The starting design is a 125-residue nanobody set against a GFA family protein from an unclassified Defluviimonas. The target sequence may represent just one domain of that protein.

Target: MRYEAEVFLHNGYICPCTICQRSTGQPAEITVLIRAGTLRYLKDEPKYYVSSADGKRGFCGTCRSRIVWQALRPDDDWLTNLTVGTLDRPGEVRVTRHIYADTQLP

Starting nanobody: QVQLQESGGGLVQAGGSLRLSCAASGHTSDIFGMGWFRQAPGKEREFVGAILVDYDMTSYADSVKDRFTISRDNAKNTVYLEMNNLKPEDTAVYYCAAVGYEYYYYSRFRYAKYWGQGTQVTVSS

Predicted structure:
Amino acid sequence: MRYEAEVFLHNGYICPCTICQRSTGQPAEITVLIRAGTLRYLKDEPKYYVSSADGKRGFCGTCRSRIVWQALRPDDDWLTNLTVGTLDRPGEVRVTRHIYADTQLP
Amino acid sequence: QVQLQESGGGLVQAGGSLRLSCAASGHTSDIFGMGWFRQAPGKEREFVGAILVDYDMTSYADSVKDRFTISRDNAKNTVYLEMNNLKPEDTAVYYCAAVGYEYYYYSRFRYAKYWGQGTQVTVSS
């Protein structure tokens, strides 16, 4: 699976929420927002599941990597995040925020 | 804590224009996005549009697309709603809302933590 998108490289996030923990199997998800309307899948498309009332998450059907979070409601369905580990150059992302620190593991 | 204050509402003829302002004060560095909602009498509050402050990215409800524009000042403390070609169905109380970064994946402008008191917009035919 291949994709392209315009990514806000200086605005990476660490999200330690329990949905992010379970969906990645990691203590936190490292993720980045994209510019709305710029995500294009070049080969295959991810397989999605609704992970909460507010969002769905997509993964590669072949390798099972978690790829994308997509907001579902009309007032925020323009919001899309990509997992940093699935970018071609993940080291270019600067993590600038921790969110939901109250669920962060020790 | 963030406080929001709307201004700029009033009475306008159909086809006219208004500019609403929402001034944010307090701990404004925590704001991820600011948006506008409206509520007509007897109706549910509806989304009008929003801006993600640090990304300069906007979105609008279909009913106001191409007529309304959201912008912000250079200090990112004030968000504006420019309303053009107003119609009687735009009559409502307009509310400013703000969401913080702590609710990024659960960021629901409709359930935003911070709300203004609202400003009345009345469009006469």
């Amino acid at each position: 699976m291949r994709y392209e998108a315009e990514v806000f490289l200086h605005n990476g996030y660490i999200c330690p929420c329990t949905i992010c923990q379970r969906s990645t199997g990691q203590p936190a998800e490292i993720t980045v927002l994209i510019r709305a309307g710029t995500l294009r899948y070049l080969k295959d498309e991810p397989k999605y599941y609704v992970s909460s009332a507010d969002g769905k998450r997509g993964f590669c059907g072949t390798c099972r990597s978690r790829i994308v979070w997509q907001a579902l409601r009309p007032d925020d369905d323009w919001l899309t995040n990509l997992t940093v580990g699935t970018l071609d150059r993940p080291g270019e992302v600067r993590v600038t925020r921790h969110i939901y620190a109250d669920t962060q593991l020790p | 804590q963030v406080q929001l204050q709307e201004s700029g509402g009033g009475l306008v003829q159909a086809g006219g224009s208004l500019r609403l302002s929402c001034a944010a004060s307090g701990h404004t560095s925590d704001i991820f996005g600011m948006g506008w909602f409206r509520q007509a009498p007897g109706k549910e509050r509806e989304f009008v549009g929003a801006i993600l402050v640090d990304y300069d990215m906007t979105s609008y409800a279909d009913s106001v697309k191409d007529r309304f524009t959201i912008s912000r000042d250079n200090a990112k403390n004030t968000v504006y709603l420019e309303m053009n070609n107003l119609k009687p169905e735009d009559t409502a109380v307009y509310y400013c809302a703000a969401v913080g970064y702590e609710y990024y994946y659960y960021s629901r402008f409709r359930y935003a933590k911070y709300w203004g008191q609202g400003t009345q917009v009345t469009v006469s035919s």

Residues are numbered sequentially along each chain, not by an antibody scheme. All structures and binding outcomes here are computed, and none is measured.

The nanobody sits mainly on CDR2 and CDR3. In CDR2, A50, L52, M57 and S59 gather around the target's loop residue W78. In CDR3, Y101, Y104 and Y105 lie across target strands bearing Y13, E29, T31 and N81, while R108 meets a charged patch made of the target's D54, R73, D75 and D76. Each candidate mutates the running best and is compared with it.

## Candidate 1: D54S/M57H

D54S/M57H, both in CDR2, is predicted to bind more weakly. The binder's D54 only grazes target R97, but M57 nestles among the target's F8, R35, A36 and W78. A more polar, less flexible histidine may suit that spot poorly, though the variant has no reliable pose and either mutation could be responsible.

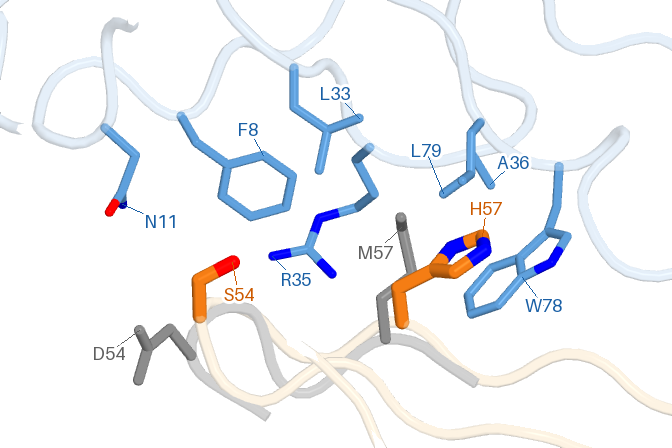
M57H and D54S laid onto the earlier pose near target F8, R35 and W78, with old side chains gray, new ones orange and target residues blue. In every panel, a dashed line is a polar contact in that particular model; the text follows the consensus of the predictions, so the two can differ.

## Candidate 2: L52F

L52F brings a large predicted loss. The CDR2 leucine rests against target W78 and L79, and with phenylalanine the complex cannot be placed with confidence. Both side chains are hydrophobic, so the likely problem is the ring's size and shape.

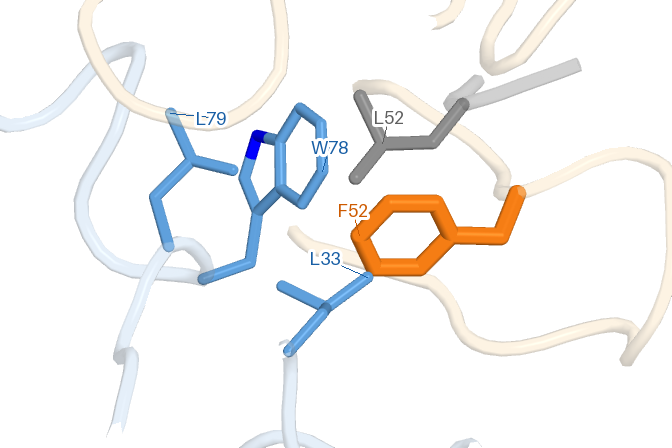
L52F beside target L33, W78 and L79.

## Candidate 3: S107A

S107A leaves the ranking essentially unchanged. This CDR3 serine only brushes target D76, and alanine brushes D76 and L79. The hydroxyl seems to contribute little in this design, and the starting sequence remains the running best.

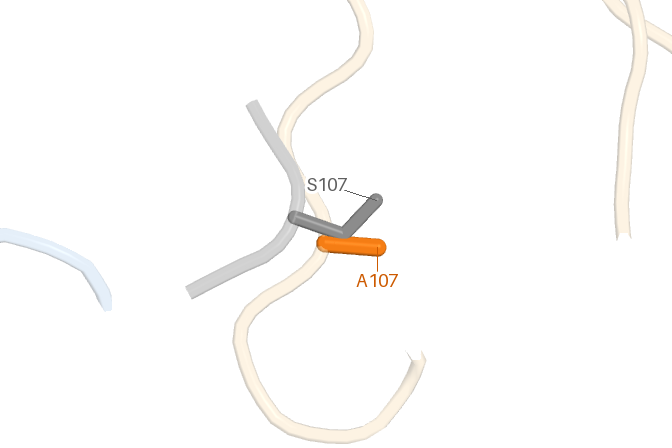
S107A, with no target residue close enough to be drawn.

## Candidate 4: S59P/Y104D

With S59P/Y104D, predicted binding stays about level. Proline keeps the CDR2 serine's contact with target W78. In CDR3, aspartate gives up the tyrosine's packing against target Y13, N81 and I99, along with its hydrogen bond to N81.

The pose shifts, however: binder F32 reaches target N11 and R97, and the backbone of binder D56 hydrogen-bonds to target R35. These contacts may offset the losses. Neither mutation is kept.

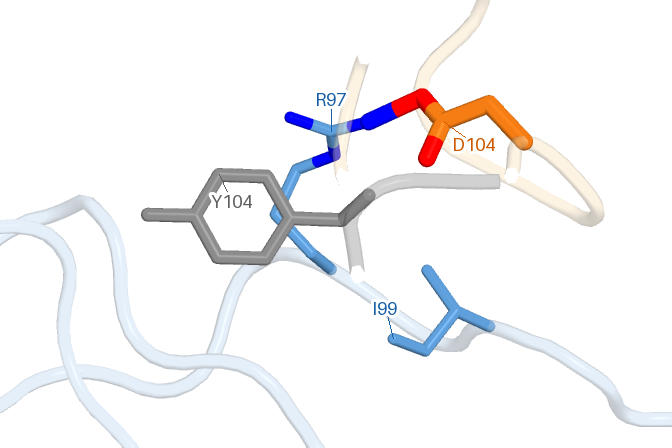
Y104D near target R97 and I99, with the old binder laid onto the new pose.

## Candidate 5: L52T/Y103W

L52T/Y103W ranks worse. Threonine puts a shorter, partly polar side chain where leucine meets target W78 and L79, while tryptophan enlarges a CDR3 residue that hardly reaches target Y100. Poorer hydrophobic contact is plausible, but no dependable pose emerges and the two effects cannot be separated.

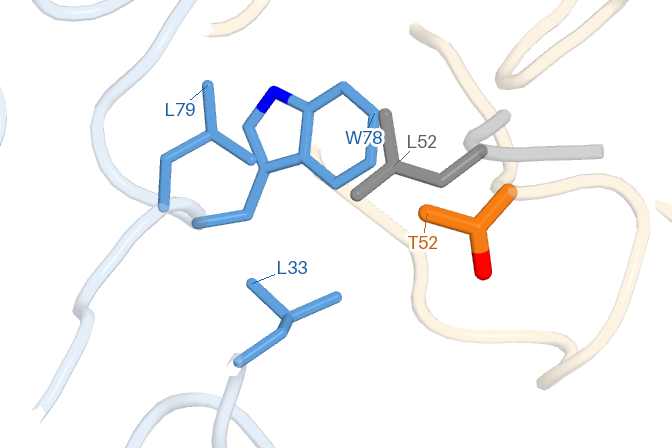
L52T beside target L33, W78 and L79.

## Candidate 6: A50N/Y101D

A50N/Y101D is predicted to bind far more weakly. The small A50 in CDR2 sits against target W78, and Y101 in CDR3 leans on target Y13 and R97. Asparagine could crowd the tryptophan, and aspartate removes an aromatic surface. Without a trustworthy pose, both explanations remain guesses.

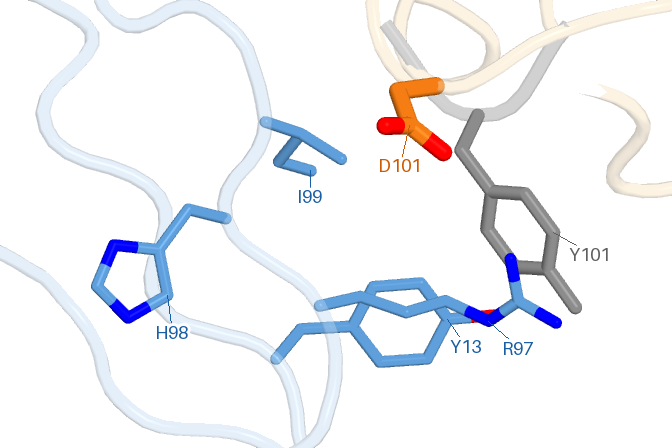
Y101D near target Y13, R97, H98 and I99.

## Candidate 7: L52V/E102F

L52V/E102F makes no clear predicted difference. Valine still touches target W78 but lets go of L79, which binder F32 picks up. In CDR3, the glutamate that skims target I99 and Y100 becomes a phenylalanine against target A101. A smaller aliphatic residue appears tolerable at binder position 52, at least in this pairing, but the pair is not carried forward.

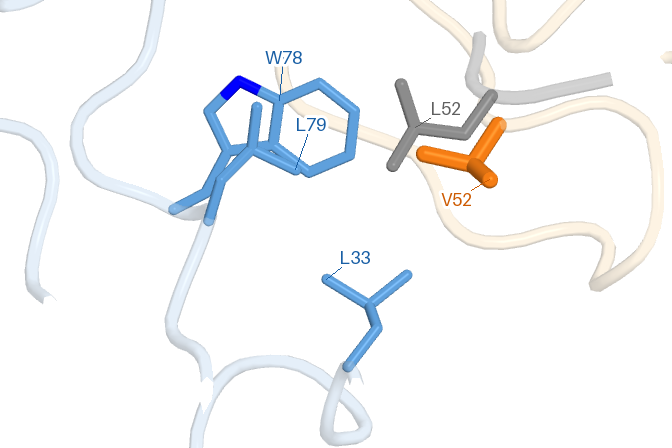
L52V beside target L33, W78 and L79.

## Candidate 8: R108P

R108P, in CDR3, is predicted to bind more tightly and becomes the running best. Arginine forms salt bridges with the target's D54, D75 and D76, but also sits near the like-charged R73. Proline trades all that for contact with target D76 and L79.

Elsewhere, binder F32 meets target L79, and binder S29 and D56 gain backbone hydrogen bonds to target R97 and R35, respectively. Relieved repulsion and a stiffer loop may together outweigh the salt bridges, which are often worth little when exposed to water.

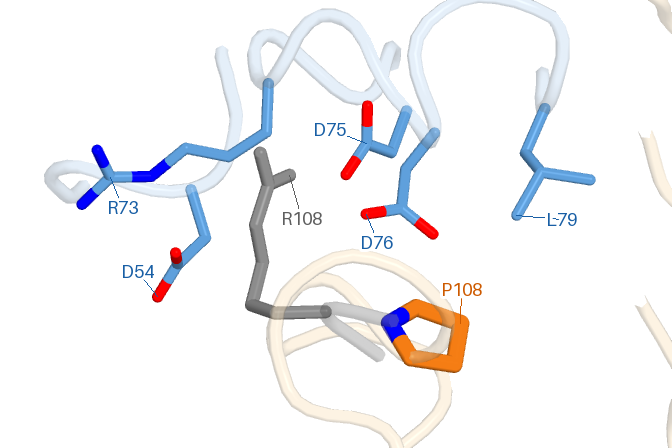
R108P among target D54, R73, D75, D76 and L79.

## Candidate 9: Y101R/Y111M

Y101R/Y111M, both in CDR3, gives a predicted loss. Binder Y101 now lies against target Y13, R97 and I99. Arginine retains only R97, placing positive charge beside positive charge, and the links from binder S29 and D30 to R97 disappear. Methionine also forfeits Y111's hydrogen bond to target R73, so the cost may be shared.

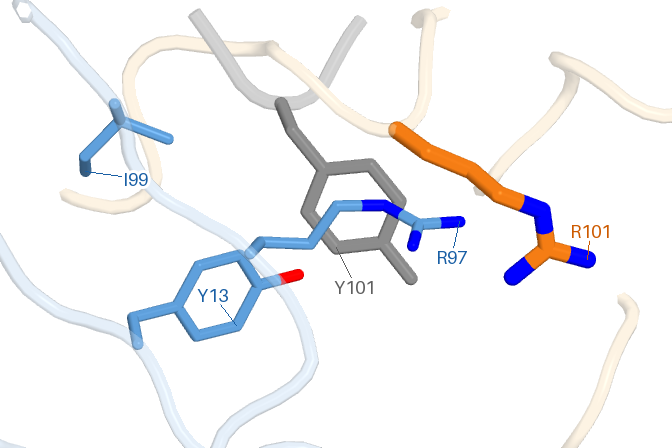
Y101R near target Y13, R97 and I99.

## Candidate 10: M57L/Y104N

M57L/Y104N ranks far worse. Binder M57 fits among target F8, L33, R35, A36 and W78, while binder Y104 spans target Y13, W69, L79, N81 and I99. Branched leucine may not follow methionine's path, and asparagine covers much less than tyrosine. The pose is too uncertain to check, and the earlier tolerance of Y104D cautions against blaming the lost ring alone.

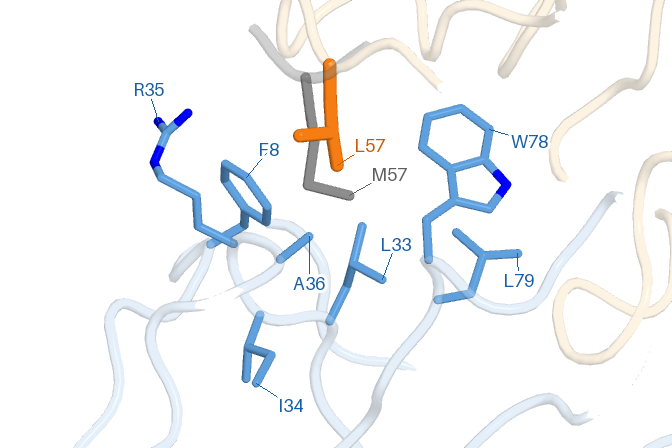
M57L among target F8, L33, R35, A36 and W78.

## Candidate 11: V99A/E102I

V99A/E102I produces a large predicted gain and takes over as the running best, with R108P retained. Both mutations are in CDR3. Binder position 99 has no steady target contact before or after, but isoleucine settles against target I99 and Y100, where glutamate only skirted Y100.

Next door, binder Y103 gains a backbone-to-backbone hydrogen bond with target I99 and another hydrogen bond to target D102. A hydrophobic, beta-branched residue plausibly helps the two chains line up, although V99A may contribute by reshaping the loop.

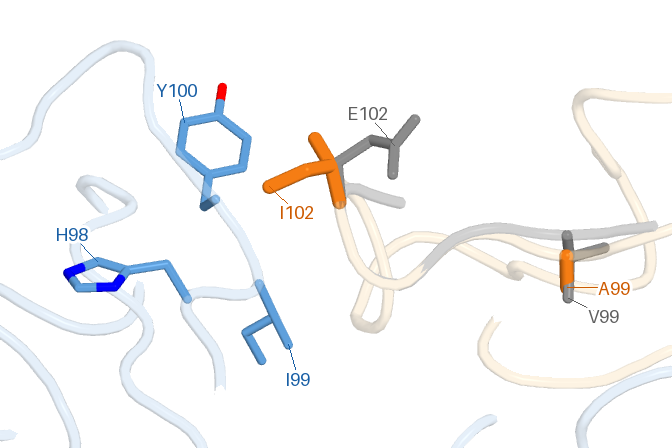
E102I and V99A, with target H98, I99 and Y100.

## Candidate 12: I102S/P108R

I102S/P108R is predicted to bind much more weakly. Serine loses isoleucine's snug contact with target I99 and Y100. The restored arginine forms salt bridges with target D54 and D76 but drops proline's contact with L79, and binder F32 leaves target L33 and L79. The result fits a preference for nonpolar contact at these CDR3 positions, without showing which matters more.

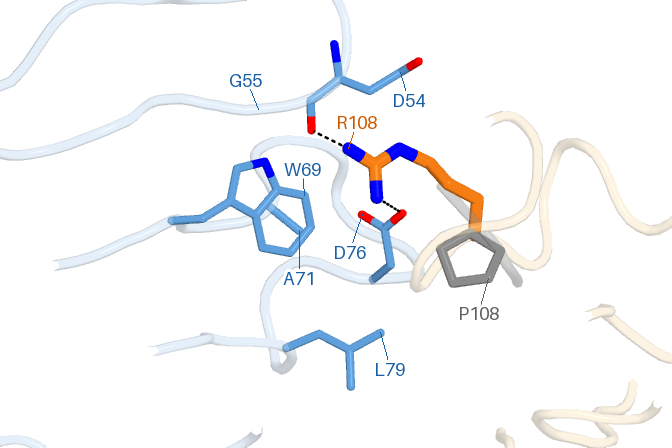
P108R near target D54, W69, D76 and L79.

## Candidate 13: Y105F

Y105F removes just a hydroxyl, yet the predicted loss is large. This CDR3 tyrosine lies among the target's C15, C20, W69, N81 and I99 and hydrogen-bonds to E29 and T31. Phenylalanine ends up outside that site, only glancing off target S52 and D54.

Binder I102 and Y103 lose their hold around target I99 as well. The hydroxyl probably anchors the ring, and with it the neighboring stretch of loop.

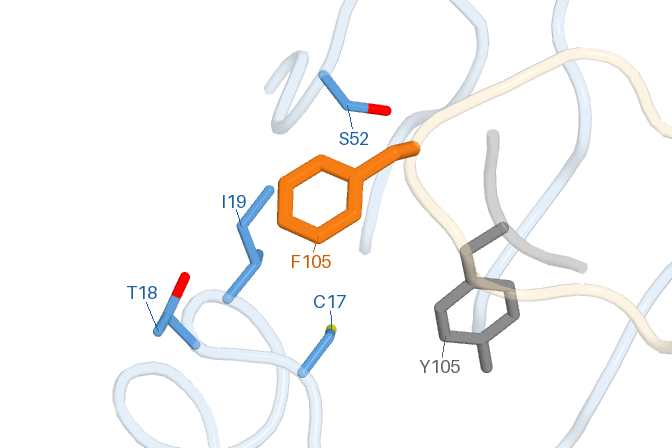
Y105F near target C17, T18, I19 and S52, with the old binder laid onto the new pose.

## Candidate 14: Y106L

Y106L ranks worse than the running best. The CDR3 tyrosine touches target C17 and Y100, whereas leucine meets target A101 instead. Binder I102's packing and Y103's backbone bond to target I99 vanish too, suggesting that the broad ring helps keep the loop aligned.

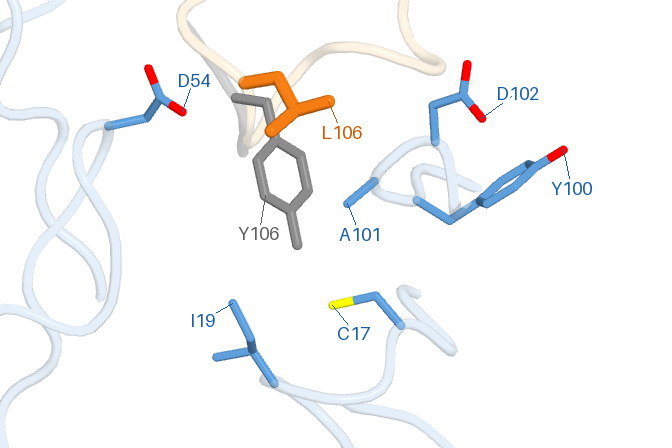
Y106L near target C17, I19, Y100 and A101.

## Candidate 15: L52K/P108Y

For L52K/P108Y, predicted binding falls sharply. Lysine brings a charge to the CDR2 position beside target W78, and tyrosine replaces the compact CDR3 proline against target D76 and L79. Buried charge or added bulk could be the cause, but there is no credible pose to distinguish them.

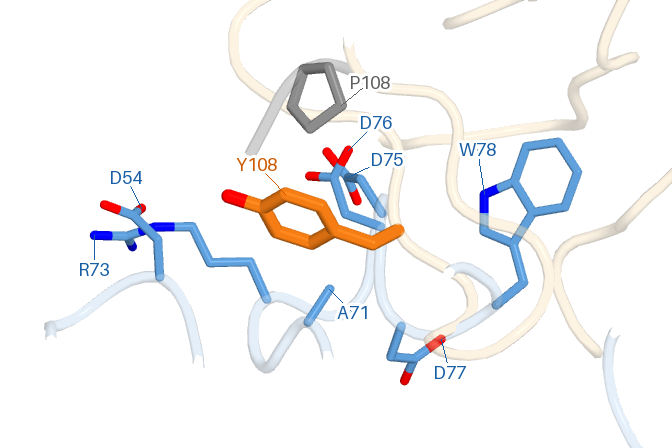
P108Y laid onto the earlier pose near target D54, R73, D76 and W78.

## Candidate 16: A50E/I51L

A50E/I51L ranks far worse. In CDR2, A50 sits directly against target W78, while I51 has only marginal contact with it. Glutamate would push bulk and charge toward the tryptophan and the nearby target D75. That makes it the likelier culprit, though it is not tested alone and the pose is unresolved.

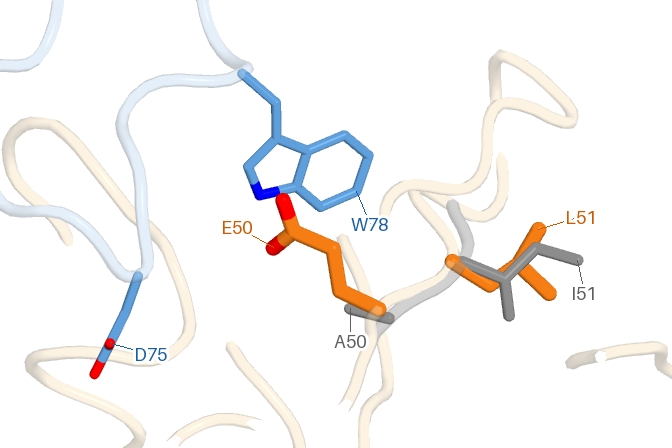
A50E and I51L laid onto the earlier pose beside target D75 and W78.

## Candidate 17: L52Y

L52Y is a large predicted loss. The tyrosine hydrogen-bonds to target Y13 and touches L33 and L79, but gives up leucine's contact with W78. Meanwhile, binder F32 loses target L33, and binder I102 loses target I99 and Y100. Together with L52F, this suggests that a ring here disturbs the wider fit, even when it finds contacts of its own.

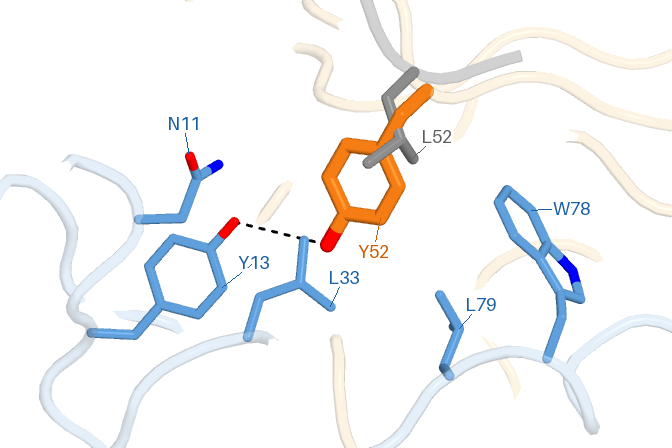
L52Y among target Y13, L33, W78 and L79.

## Candidate 18: Y105N/Y111H

Y105N/Y111H is predicted to bind far more weakly. Asparagine abandons the tyrosine's site, including its hydrogen bonds to target E29 and T31, and touches target I19 instead. Histidine swaps Y111's contact with target R73 for target L105. Both CDR3 mutations may matter, but alongside Y105F this suggests the site needs a polar group held at the reach of a ring.

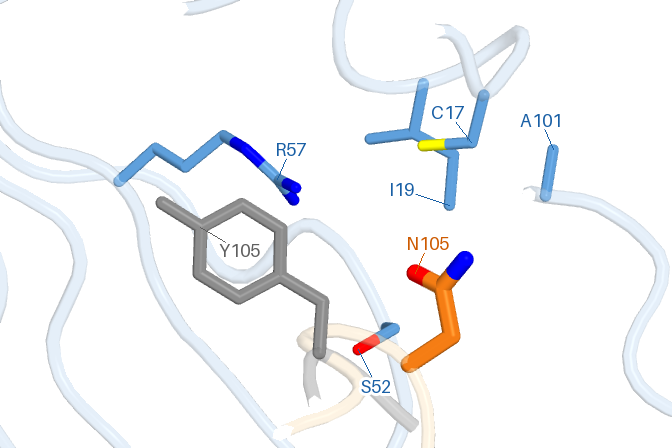
Y105N near target C17, I19, S52 and R57, with the old binder laid onto the new pose.

## Candidate 19: I51V

I51V ranks about the same and is not kept. Either CDR2 side chain makes only faint contact with target W78. Binder Y105 loses its packing against target T31, and Y106 against target C17, with no evident cost.

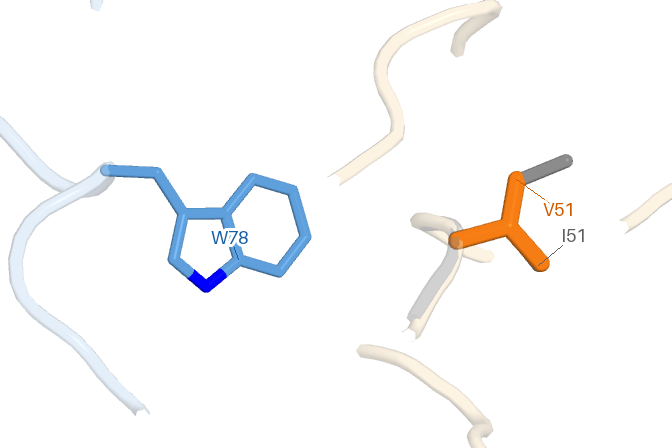
I51V near target W78.

## The final design

The overall best is candidate 11, carrying V99A/E102I/R108P. It has a confidently modelled interface and is predicted to bind far more tightly than the start.

Final nanobody: QVQLQESGGGLVQAGGSLRLSCAASGHTSDIFGMGWFRQAPGKEREFVGAILVDYDMTSYADSVKDRFTISRDNAKNTVYLEMNNLKPEDTAVYYCAAAGYIYYYYSPFRYAKYWGQGTQVTVSS

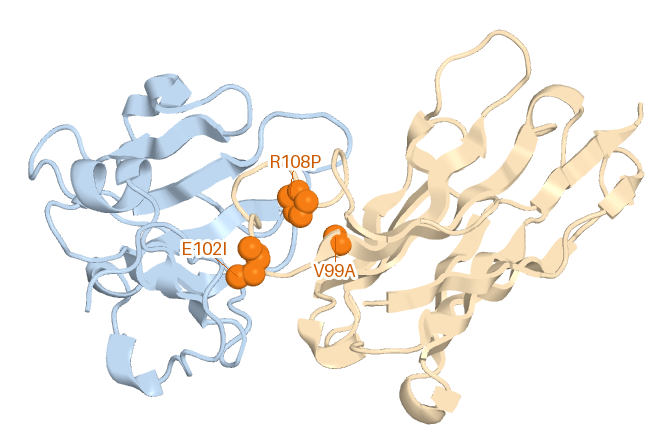
The final complex, with the target pale blue, the binder pale orange and side chains that differ from the start as orange spheres.

## What this target wants

The predictions favor a tyrosine at binder position 105, with its ring enclosed and its hydroxyl reaching target E29 and T31. Around it, they favor the aromatic Y101 and Y106, plus isoleucine at 102 against target I99 and Y100, a gain seen together with V99A. Binder Y104 also makes broad contact, though the evidence that it is required is mixed.

Around target W78, they favor a close, nonpolar fit: alanine at binder position 50, leucine or perhaps valine at 52, and methionine at 57. The evidence for 50 and 57 comes only from paired mutations. Beside target D76 and L79, compact proline at binder position 108 ranks better than arginine, despite the salt bridges arginine offers.

The clearest things to avoid are rings at binder position 52 and loss of the Y105 hydroxyl. More tentatively, the predictions discourage charged or bulky polar residues against target W78 and positive charge beside target R73 or R97.